Tuning a minibinder against cytochrome C

A methionine stands out among the mostly charged and polar side chains of one helical patch on cytochrome C from Pseudomonadota. That patch is the site for a 68-residue minibinder. All structures and outcomes here are computed, and none is confirmed by experiment.

Target: MANKTLLITALLCSCTFARAETDARQLVELPEMMQTHMMSNMRDHLQAINEIITYLADGNLDKAAVIAEQRLGMSSLDEHGASHMAGFMPEGMRNAGTEMHKAASRFALKAEEGELLPAYAMLKEITAACVACHAHYRIR

Starting binder: MSELKMLIRALIKARLETGSPELSKAIAAVLKNPDIEKAIEIFKKLSPENQKAVAEHLRELRKEEAAK

The predicted pose of the binder on its target:
């Protein structure tokens, strides 16, 4: 009887510890000002994705292409302070960010070709890079 | 496709291919004030290597456009 009681208690404790470890993402320690800038960049990326989708829904693929390149593409790196922040990031985080920017430039090229479904298909490459980073890293 | 659009497209293709930060800055500058004369000036300031990469993509784009 005592052994069964101890086993039940141990199992409950194990479940408690498992819940405490549910966020297995790697904490990326940034200086406080840089953390604030990163959070602002993430809100800007969401706004840019919404603008891209809005132009696609309106059939304005040329504007979707320009916005994607300006706001998310490889030409947006200086605006987001990417080279300055890169020194504080793990390699995997830097690679996911670079892939997101590259995917946005590829989307811009595809959208300029003027076909909606091919452009929409390229959009998933952008968001897949977002998911890859957000699944593994946190800044707080 | 306009000449400005073809140049912007060639710049983007060259950037994706070469990884050059100079091309990223060039694209950003052209998109800020899209104008063919300014875009040509920006192109002329690129390194010879980057000018060659962009020109090759321009040649390919013009060939594709002519085949339509």
């Amino acid at each position: 009887m005592a052994n069964k009681t101890l086993l039940i208690t141990a199992l409950l404790c194990s479940c408690t510890f498992a819940r405490a470890e549910t966020d297995a993402r790697q904490l990326v320690e940034l200086p406080e000002m840089m953390q604030t800038h990163m959070m602002s960049n993430m809100r800007d990326h969401l706004q840019a994705i919404n603008e891209i989708i809005t132009y696609l829904a309106d059939g304005n693929l040329d504007k979707a292409a320009v916005i994607a390149e300006q706001r998310l593409g490889m030409s947006s790196l200086d605006e987001h302070g990417a080279s300055h922040m890169a020194g504080f990031m793990p390699e995997g985080m830097r690679n996911a960010g670079t892939e997101m920017h590259k995917a946005a430039s590829r989307f811009a090229l595809k959208a300029e070709e003027g076909e909606l479904l091919p452009a929409y298909a390229m959009l998933k490459e952008i968001t897949a890079a977002c998911v890859a980073c957000h699944a593994h890293y946190r800044i707080r | 496709m306009s000449e400005l659009k073809m140049l912007i497209r060639a710049l983007i293709k060259a950037r994706l291919e070469t990884g050059s930060p100079e091309l990223s800055k060039a694209i950003a500058a052209v998109l800020k004030n899209p104008d063919i004369e300014k875009a040509i000036e920006i192109f002329k300031k690129l390194s010879p290597e980057n000018q060659k990469a962009v020109a090759e993509h321009l040649r390919e784009l013009r060939k594709e456009e002519a085949a339509k």

The binder's first helix pairs K5 with target D62 and R9 with target E112 and E113. I12 and K13 rest against target L109, R15 against target M74, and L16 against target K102 and S105. The second helix brings S24, K25, I27, A28 and L31 to the target stretch from E69 to D78. Each mutant changes the working design, meaning the best binder so far.

Problem. Is the binder improved by K13I, K25W and L31W?

Solution. It appears not; predicted binding worsens sharply. In the working design, K13 leans on target L109, K25 forms a salt bridge with target D78, and L31 lies against target E69 and Q70. Tryptophan removes a charge at 25 and may be too bulky at 31, but the mutant has no reliable placement in which to check this.

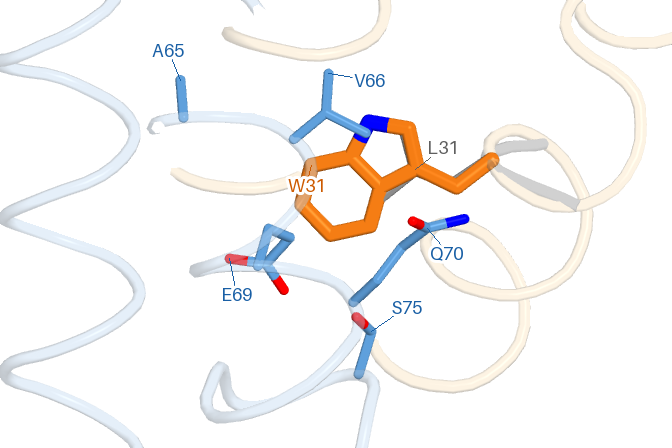
L31W overlaid on the earlier pose, with the old side chain gray, the new one orange, and target residues including V66, E69 and Q70 blue. Only one of the repeated predictions is pictured each time, with dashes for its possible hydrogen bonds; the description keeps to bonds found in a majority of the models.

Problem. Determine whether the L16T, S24Q, L31H mutant retains, exceeds, or falls short of the working design's predicted binding.

Solution. It falls far short. Two packing leucines turn polar, and the serine that hydrogen-bonds to the backbone of target M74 gives way to a longer side chain. Lost hydrophobic contact is a plausible cause, though the new arrangement is uncertain.

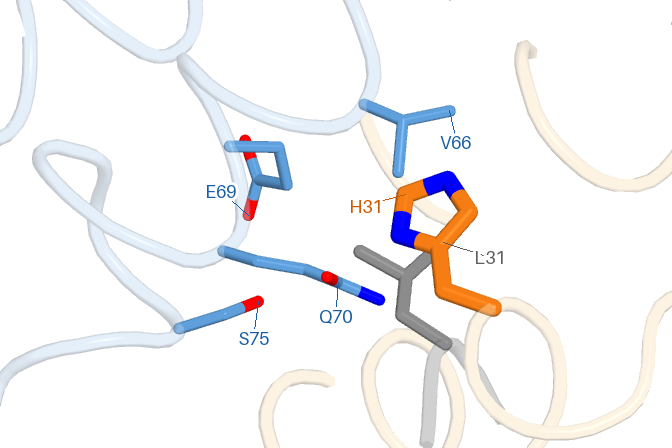
L31H with target V66, E69, Q70 and S75.

Problem. Answer with up, down, or flat: how do K13L, L16Q, S24K and L31Q affect predicted binding?

Solution. Down, by a lot, and no dependable complex emerges. L16 ordinarily meets target K102 and S105, and L31 meets target E69 and Q70. Long polar side chains have carbon stems, which leucine may cover better than glutamine does, but the four changes cannot be separated.

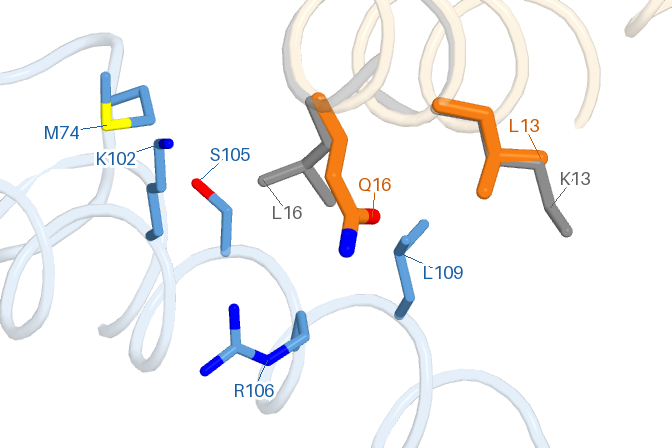
L16Q and K13L overlaid on the earlier pose, with target K102, S105, R106 and L109.

Problem. Does I27T strengthen binding to the target?

Solution. No, predicted binding stays about the same. Isoleucine sits against target E69 and S75, whereas the smaller threonine only grazes them, and binder K25 settles against target D78. The full bulk of isoleucine seems dispensable, but without a gain the working design keeps I27.

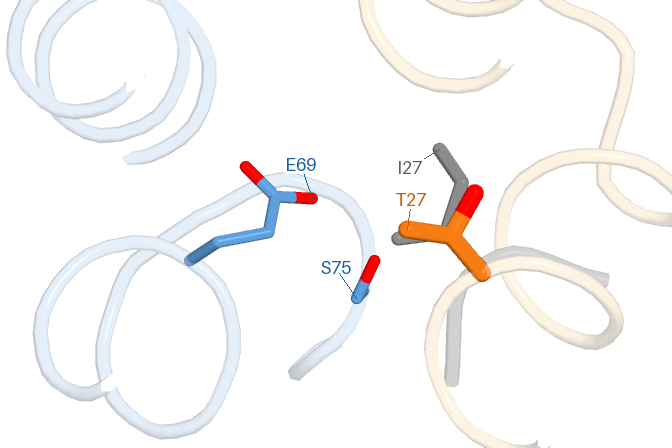
I27T with target E69 and S75.

Problem. Is the I12V, I27A, A28G mutant expected to bind more tightly than the working design?

Solution. No, less tightly. V12 preserves the contacts with target E69 and L109, but A27 loses target E69, and both A27 and G28 hardly reach target S75. The K25 salt bridge and the hydrogen bond from L31's backbone to target Q70 also go, suggesting that the combined trimming loosens the second helix.

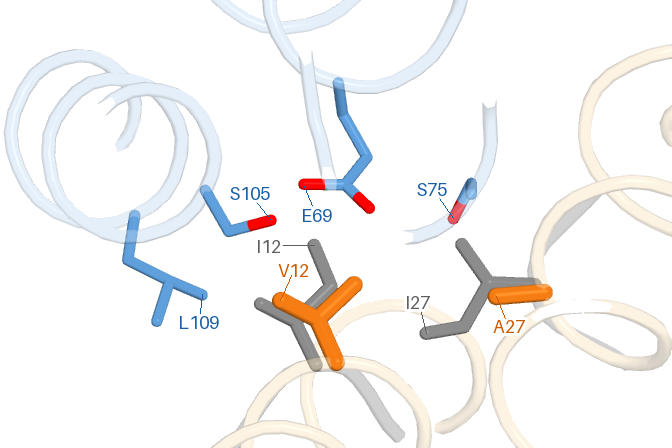
I12V and I27A with target E69, S75, S105 and L109.

Problem. Is the binder improved by K13R, L16I, I27D and A28L?

Solution. It appears not; modelled binding is much worse. The mutant cannot be placed with confidence, so explanations are tentative. D27 would bring a negative charge near target E69, and L28 may crowd target S75 where alanine fits.

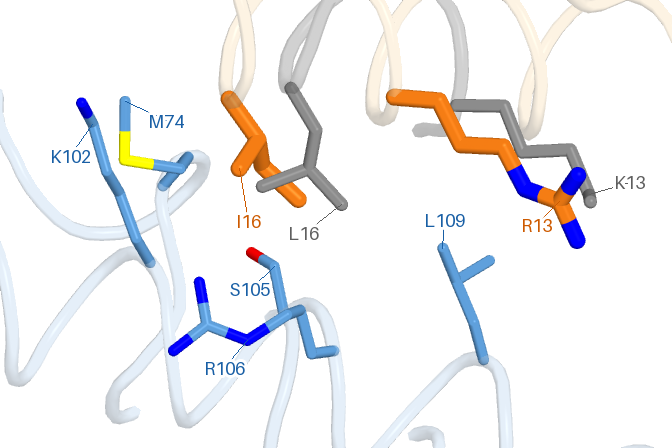
L16I and K13R with target K102, S105, R106 and L109.

Problem. Determine whether the S24N, K25Y, I27L, L31Y mutant retains, exceeds, or falls short of the working design's computed binding.

Solution. It falls short by a wide margin. Much of the second helix's contact face is replaced, including the charge that pairs with target D78. The tyrosine rings may be hard to accommodate, but there is no trustworthy structure to show it.

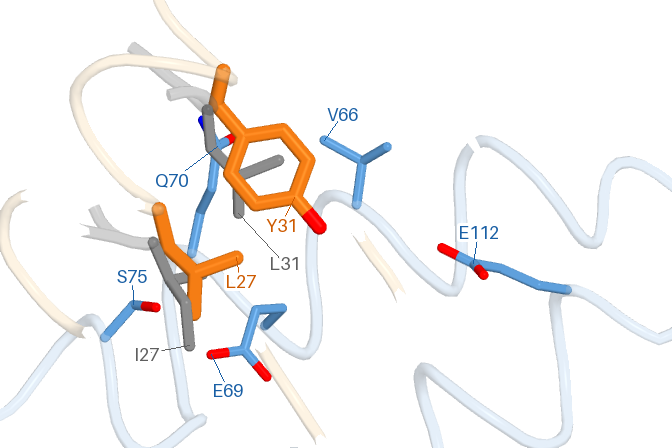
L31Y and I27L with target V66, E69, Q70 and S75.

Problem. Up, down, or flat: how does N50D affect predicted binding?

Solution. Up. Position 50 lies in the binder's fourth helix and has no lasting contact with the target as either residue. The K25 salt bridge to target D78 actually disappears, so the contacts do not explain the gain. N50D joins the working design.

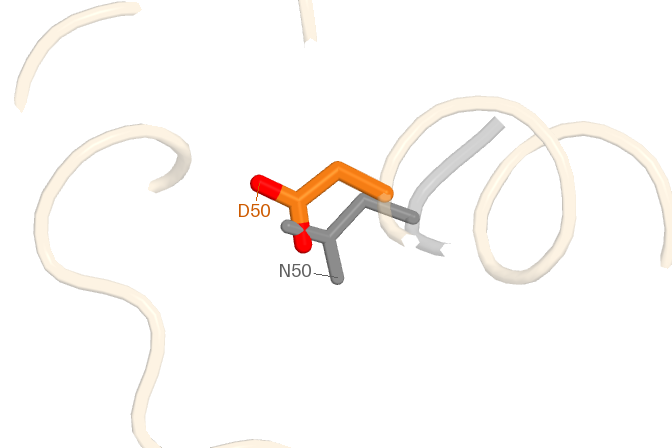
N50D, with no target residue near enough to draw.

Problem. Do K5Y, I27K and L31H strengthen binding?

Solution. No, predicted binding gets much weaker, and the binder's position becomes unclear. Tyrosine cannot replace K5's salt bridge to target D62, while positions 27 and 31 both give up hydrophobic side chains beside target E69. Any of these could contribute.

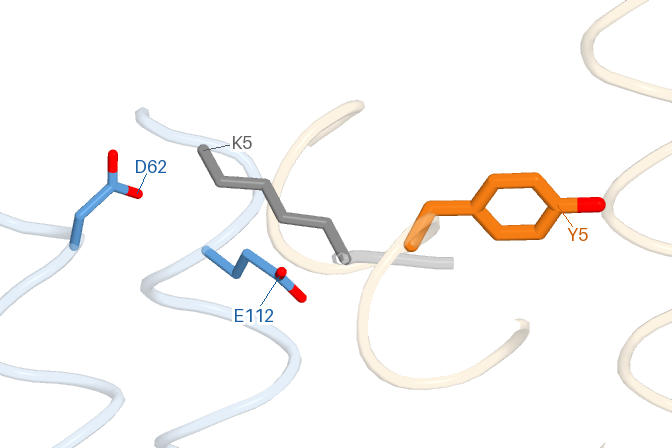
K5Y overlaid on the earlier pose, with target D62 and E112.

Problem. Is the S24D, K25Y, I27M, L31E mutant predicted to bind more tightly than the working design?

Solution. No, far less tightly. K25 now only brushes target D78, but removing it while adding two acids makes the second helix more negative opposite target E69 and D78. Repulsion is a reasonable guess, in the absence of a credible modelled complex.

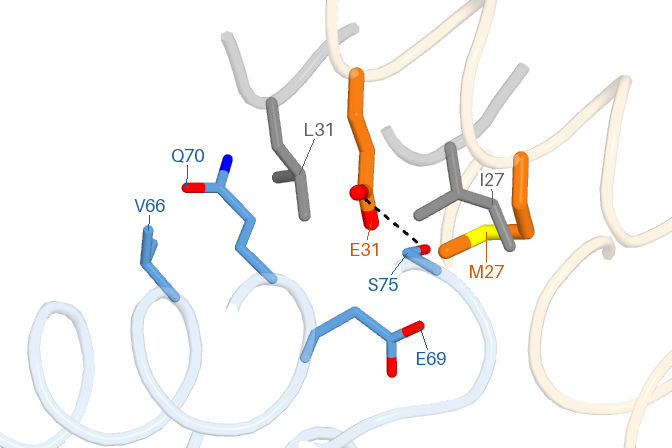
L31E and I27M with target V66, E69, Q70 and S75.

Problem. Is the binder improved by M6L, L11M, R15N and S24G?

Solution. It appears so; predicted binding improves. Positions 6 and 11 make no consistent target contact. R15's packing and S24's hydrogen bond at target M74 give way to glancing contacts with target M74 and S75. Elsewhere, L16 gains target R106 and K25 rests on target D78, while I27 leaves target E69 and L31 loses its backbone hydrogen bond. Smaller residues near the methionine may let the helices settle differently, though no change is isolated. All four are carried forward.

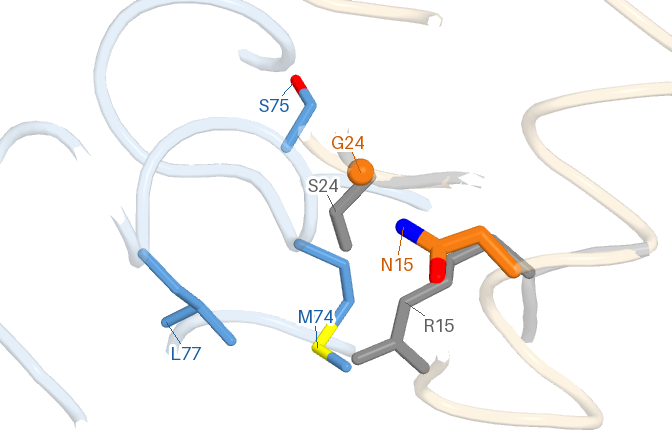
R15N and S24G with target M74, S75 and L77.

Problem. Determine whether the L23I, K25R, I27T mutant retains, exceeds, or falls short of the working design's predicted binding.

Solution. It exceeds it. R25 keeps lysine's packing against target D78 and adds a salt bridge, which arginine's broad charged tip is well suited to make. T27 still meets target S75, I23 has no regular target contact, and N15 gains a hydrogen bond to the backbone of target M74. These polar links may explain the gain, but credit belongs to the set. All three changes enter the working design.

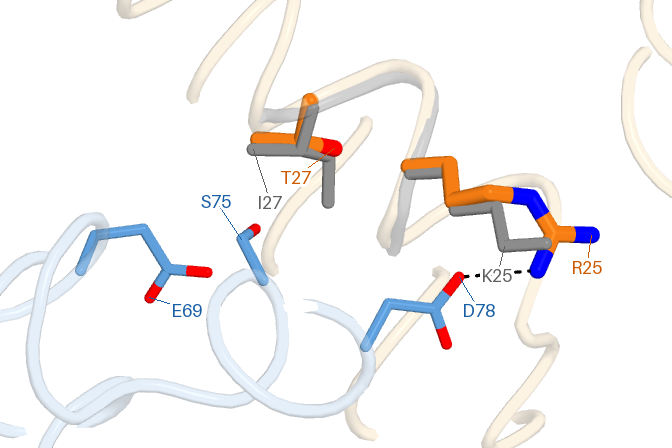
I27T and K25R with target E69, S75 and D78.

Problem. Up, down, or flat: how do N15F, G24N and L31S affect computed binding?

Solution. Steeply down, with no convincing fit to the target. Phenylalanine's side chain cannot hydrogen-bond to target M74, asparagine adds bulk nearby, and serine is probably too short to cover target E69 and Q70 as leucine does.

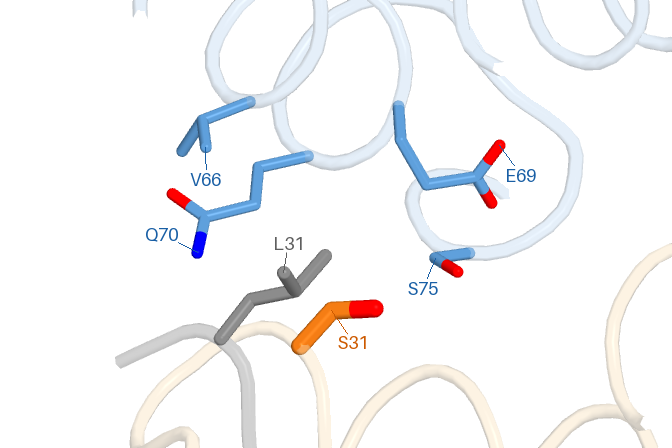
L31S with target V66, E69, Q70 and S75.

Problem. Do K5Q, I12V, N15A and R25L strengthen binding?

Solution. No, predicted binding gets far weaker. Q5 lets go of target D62. A15 and L25 still touch target M74 and D78, respectively, but without the hydrogen bond and salt bridge. V12 keeps isoleucine's partners, while T27 loses its packing on target S75. Since much of the packing survives, the missing polar links are the likelier cause.

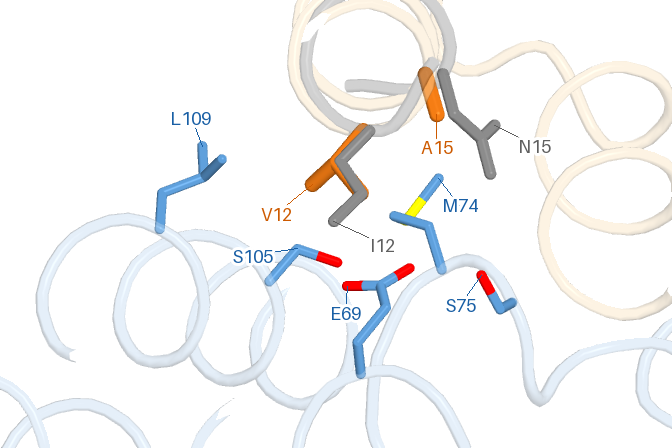
I12V and N15A with target E69, M74 and L109.

Problem. Is the G24Q, T27I, A55E, A66E mutant expected to bind more tightly than the working design?

Solution. No, much less tightly. Q24 presses on target M74 and S75, and I27 adds contact with target E69, yet N15 loses its hydrogen bond. Glutamine may displace that bond by filling the space glycine leaves. E55 and E66, in the binder's fourth helix, make no stable target contact, although their charge could matter.

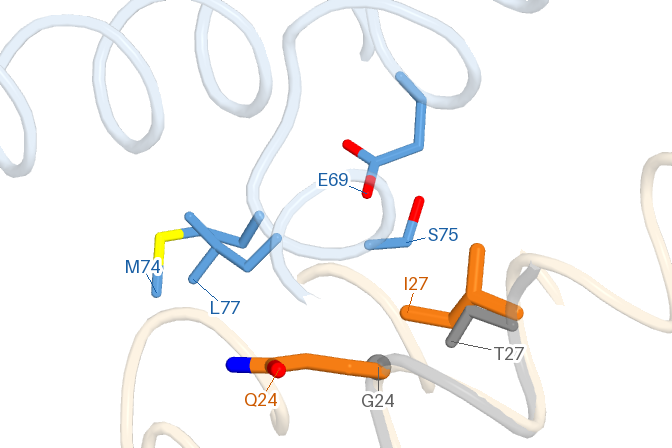
T27I and G24Q with target E69, M74, S75 and L77.

Problem. Is the binder improved by R9Y?

Solution. It appears not; predicted binding worsens. Tyrosine still lies against target L109 and E112, and binder M1 now reaches the latter too. Gone are arginine's salt bridges to target E112 and E113 and its hydrogen bond to the backbone of target L109. Packing alone seems a poor substitute at this acidic spot.

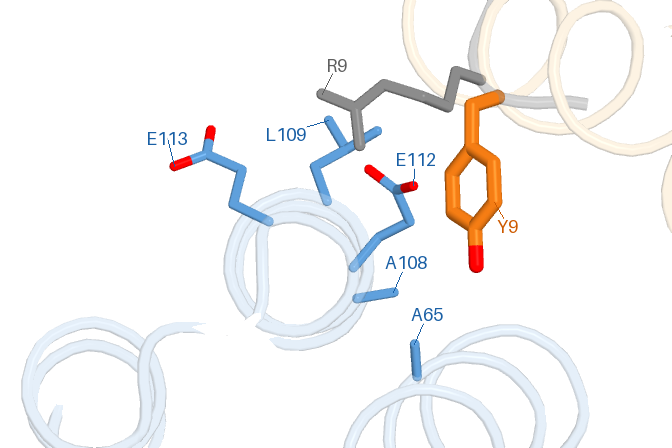
R9Y with target L109, E112 and E113.

Problem. Determine whether the L16F mutant retains, exceeds, or falls short of the working design's modelled binding.

Solution. It falls far short. Leucine nestles against target K102 and S105, whereas phenylalanine meets target K102 and R106, and binder L31 picks up target V66. Both side chains are hydrophobic, so shape is the probable issue: the ring may fit poorly and shift the binder.

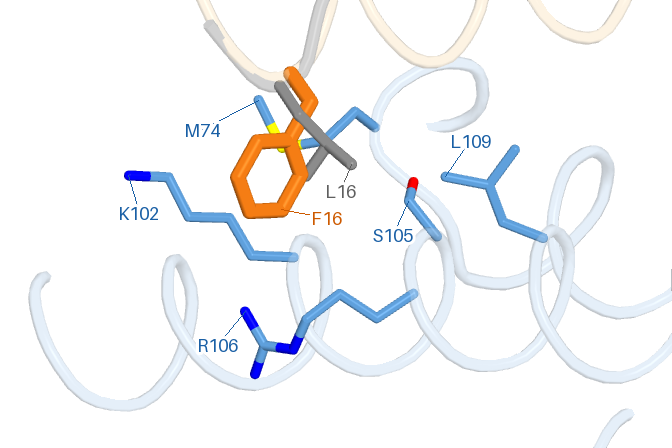
L16F with target K102, S105 and R106.

Problem. Up, down, or flat: how does T27R affect predicted binding?

Solution. Far down. Threonine sits against target S75, while the arginine mutant finds no reliable position. Although the acidic target E69 is nearby, the space seems too confined for such a long, charged side chain.

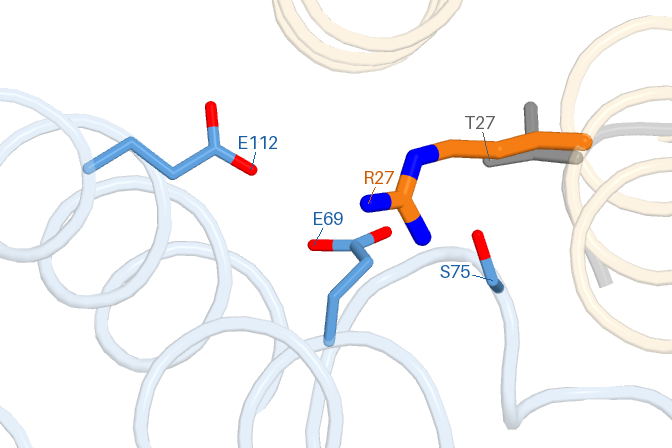
T27R with target E69, S75 and E112.

Problem. Does L31E strengthen binding?

Solution. No, predicted binding gets weaker. Glutamate keeps contact with target Q70, bonds to it through the binder's backbone, and hydrogen-bonds to target S75. However, it puts a negative charge beside target E69, where leucine offers neutral packing, and that repulsion probably outweighs the new bonds.

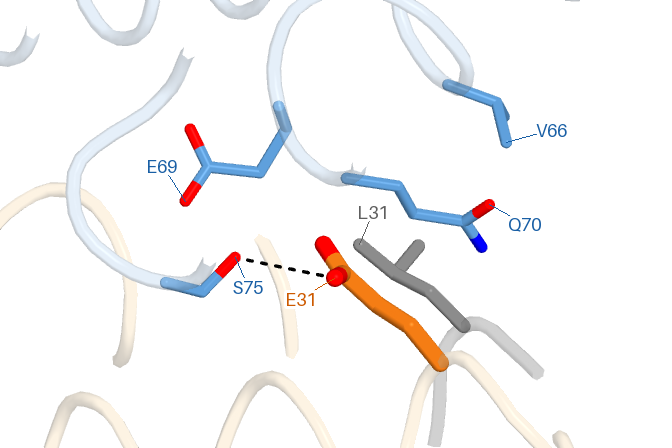
L31E with target V66, E69, Q70 and S75.

The best design overall carries M6L, L11M, R15N, L23I, S24G, K25R, I27T and N50D. It is predicted to bind far better than the starting binder, and its interface is modelled with confidence.

Final binder: MSELKLLIRAMIKANLETGSPEIGRATAAVLKNPDIEKAIEIFKKLSPEDQKAVAEHLRELRKEEAAK

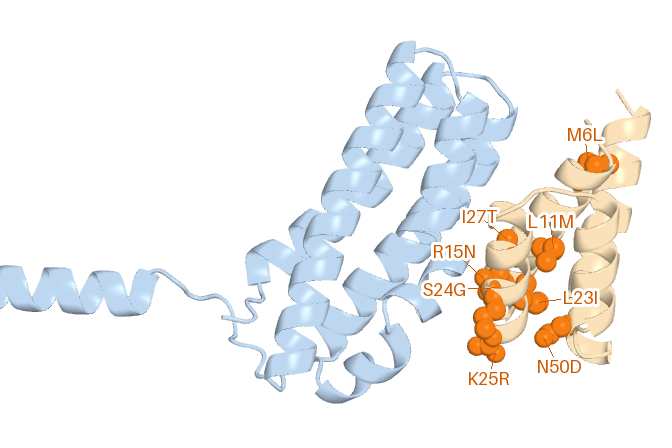
The final complex, with the target pale blue, the binder pale orange, and side chains that differ from the start as orange spheres.

Against this target, the predictions favor positive side chains facing the acids: K5 at target D62, R9 at target E112 and E113, and R25 at target D78. Of these, only R9 is tested alone. They also favor medium-sized aliphatic residues, with I12 against target E69 and L109, L16 against target K102 and S105, and L31 against target E69 and Q70. K13 adds packing on target L109.

Around target M74 and S75, the favored combination is compact: N15 to bond with the target backbone, G24 to leave room, and T27, where isoleucine does about as well in the starting binder. The single changes argue against tyrosine at 9, phenylalanine at 16, arginine at 27 and glutamate at 31. The combined ones warn against trading salt bridges and hydrogen bonds for packing alone.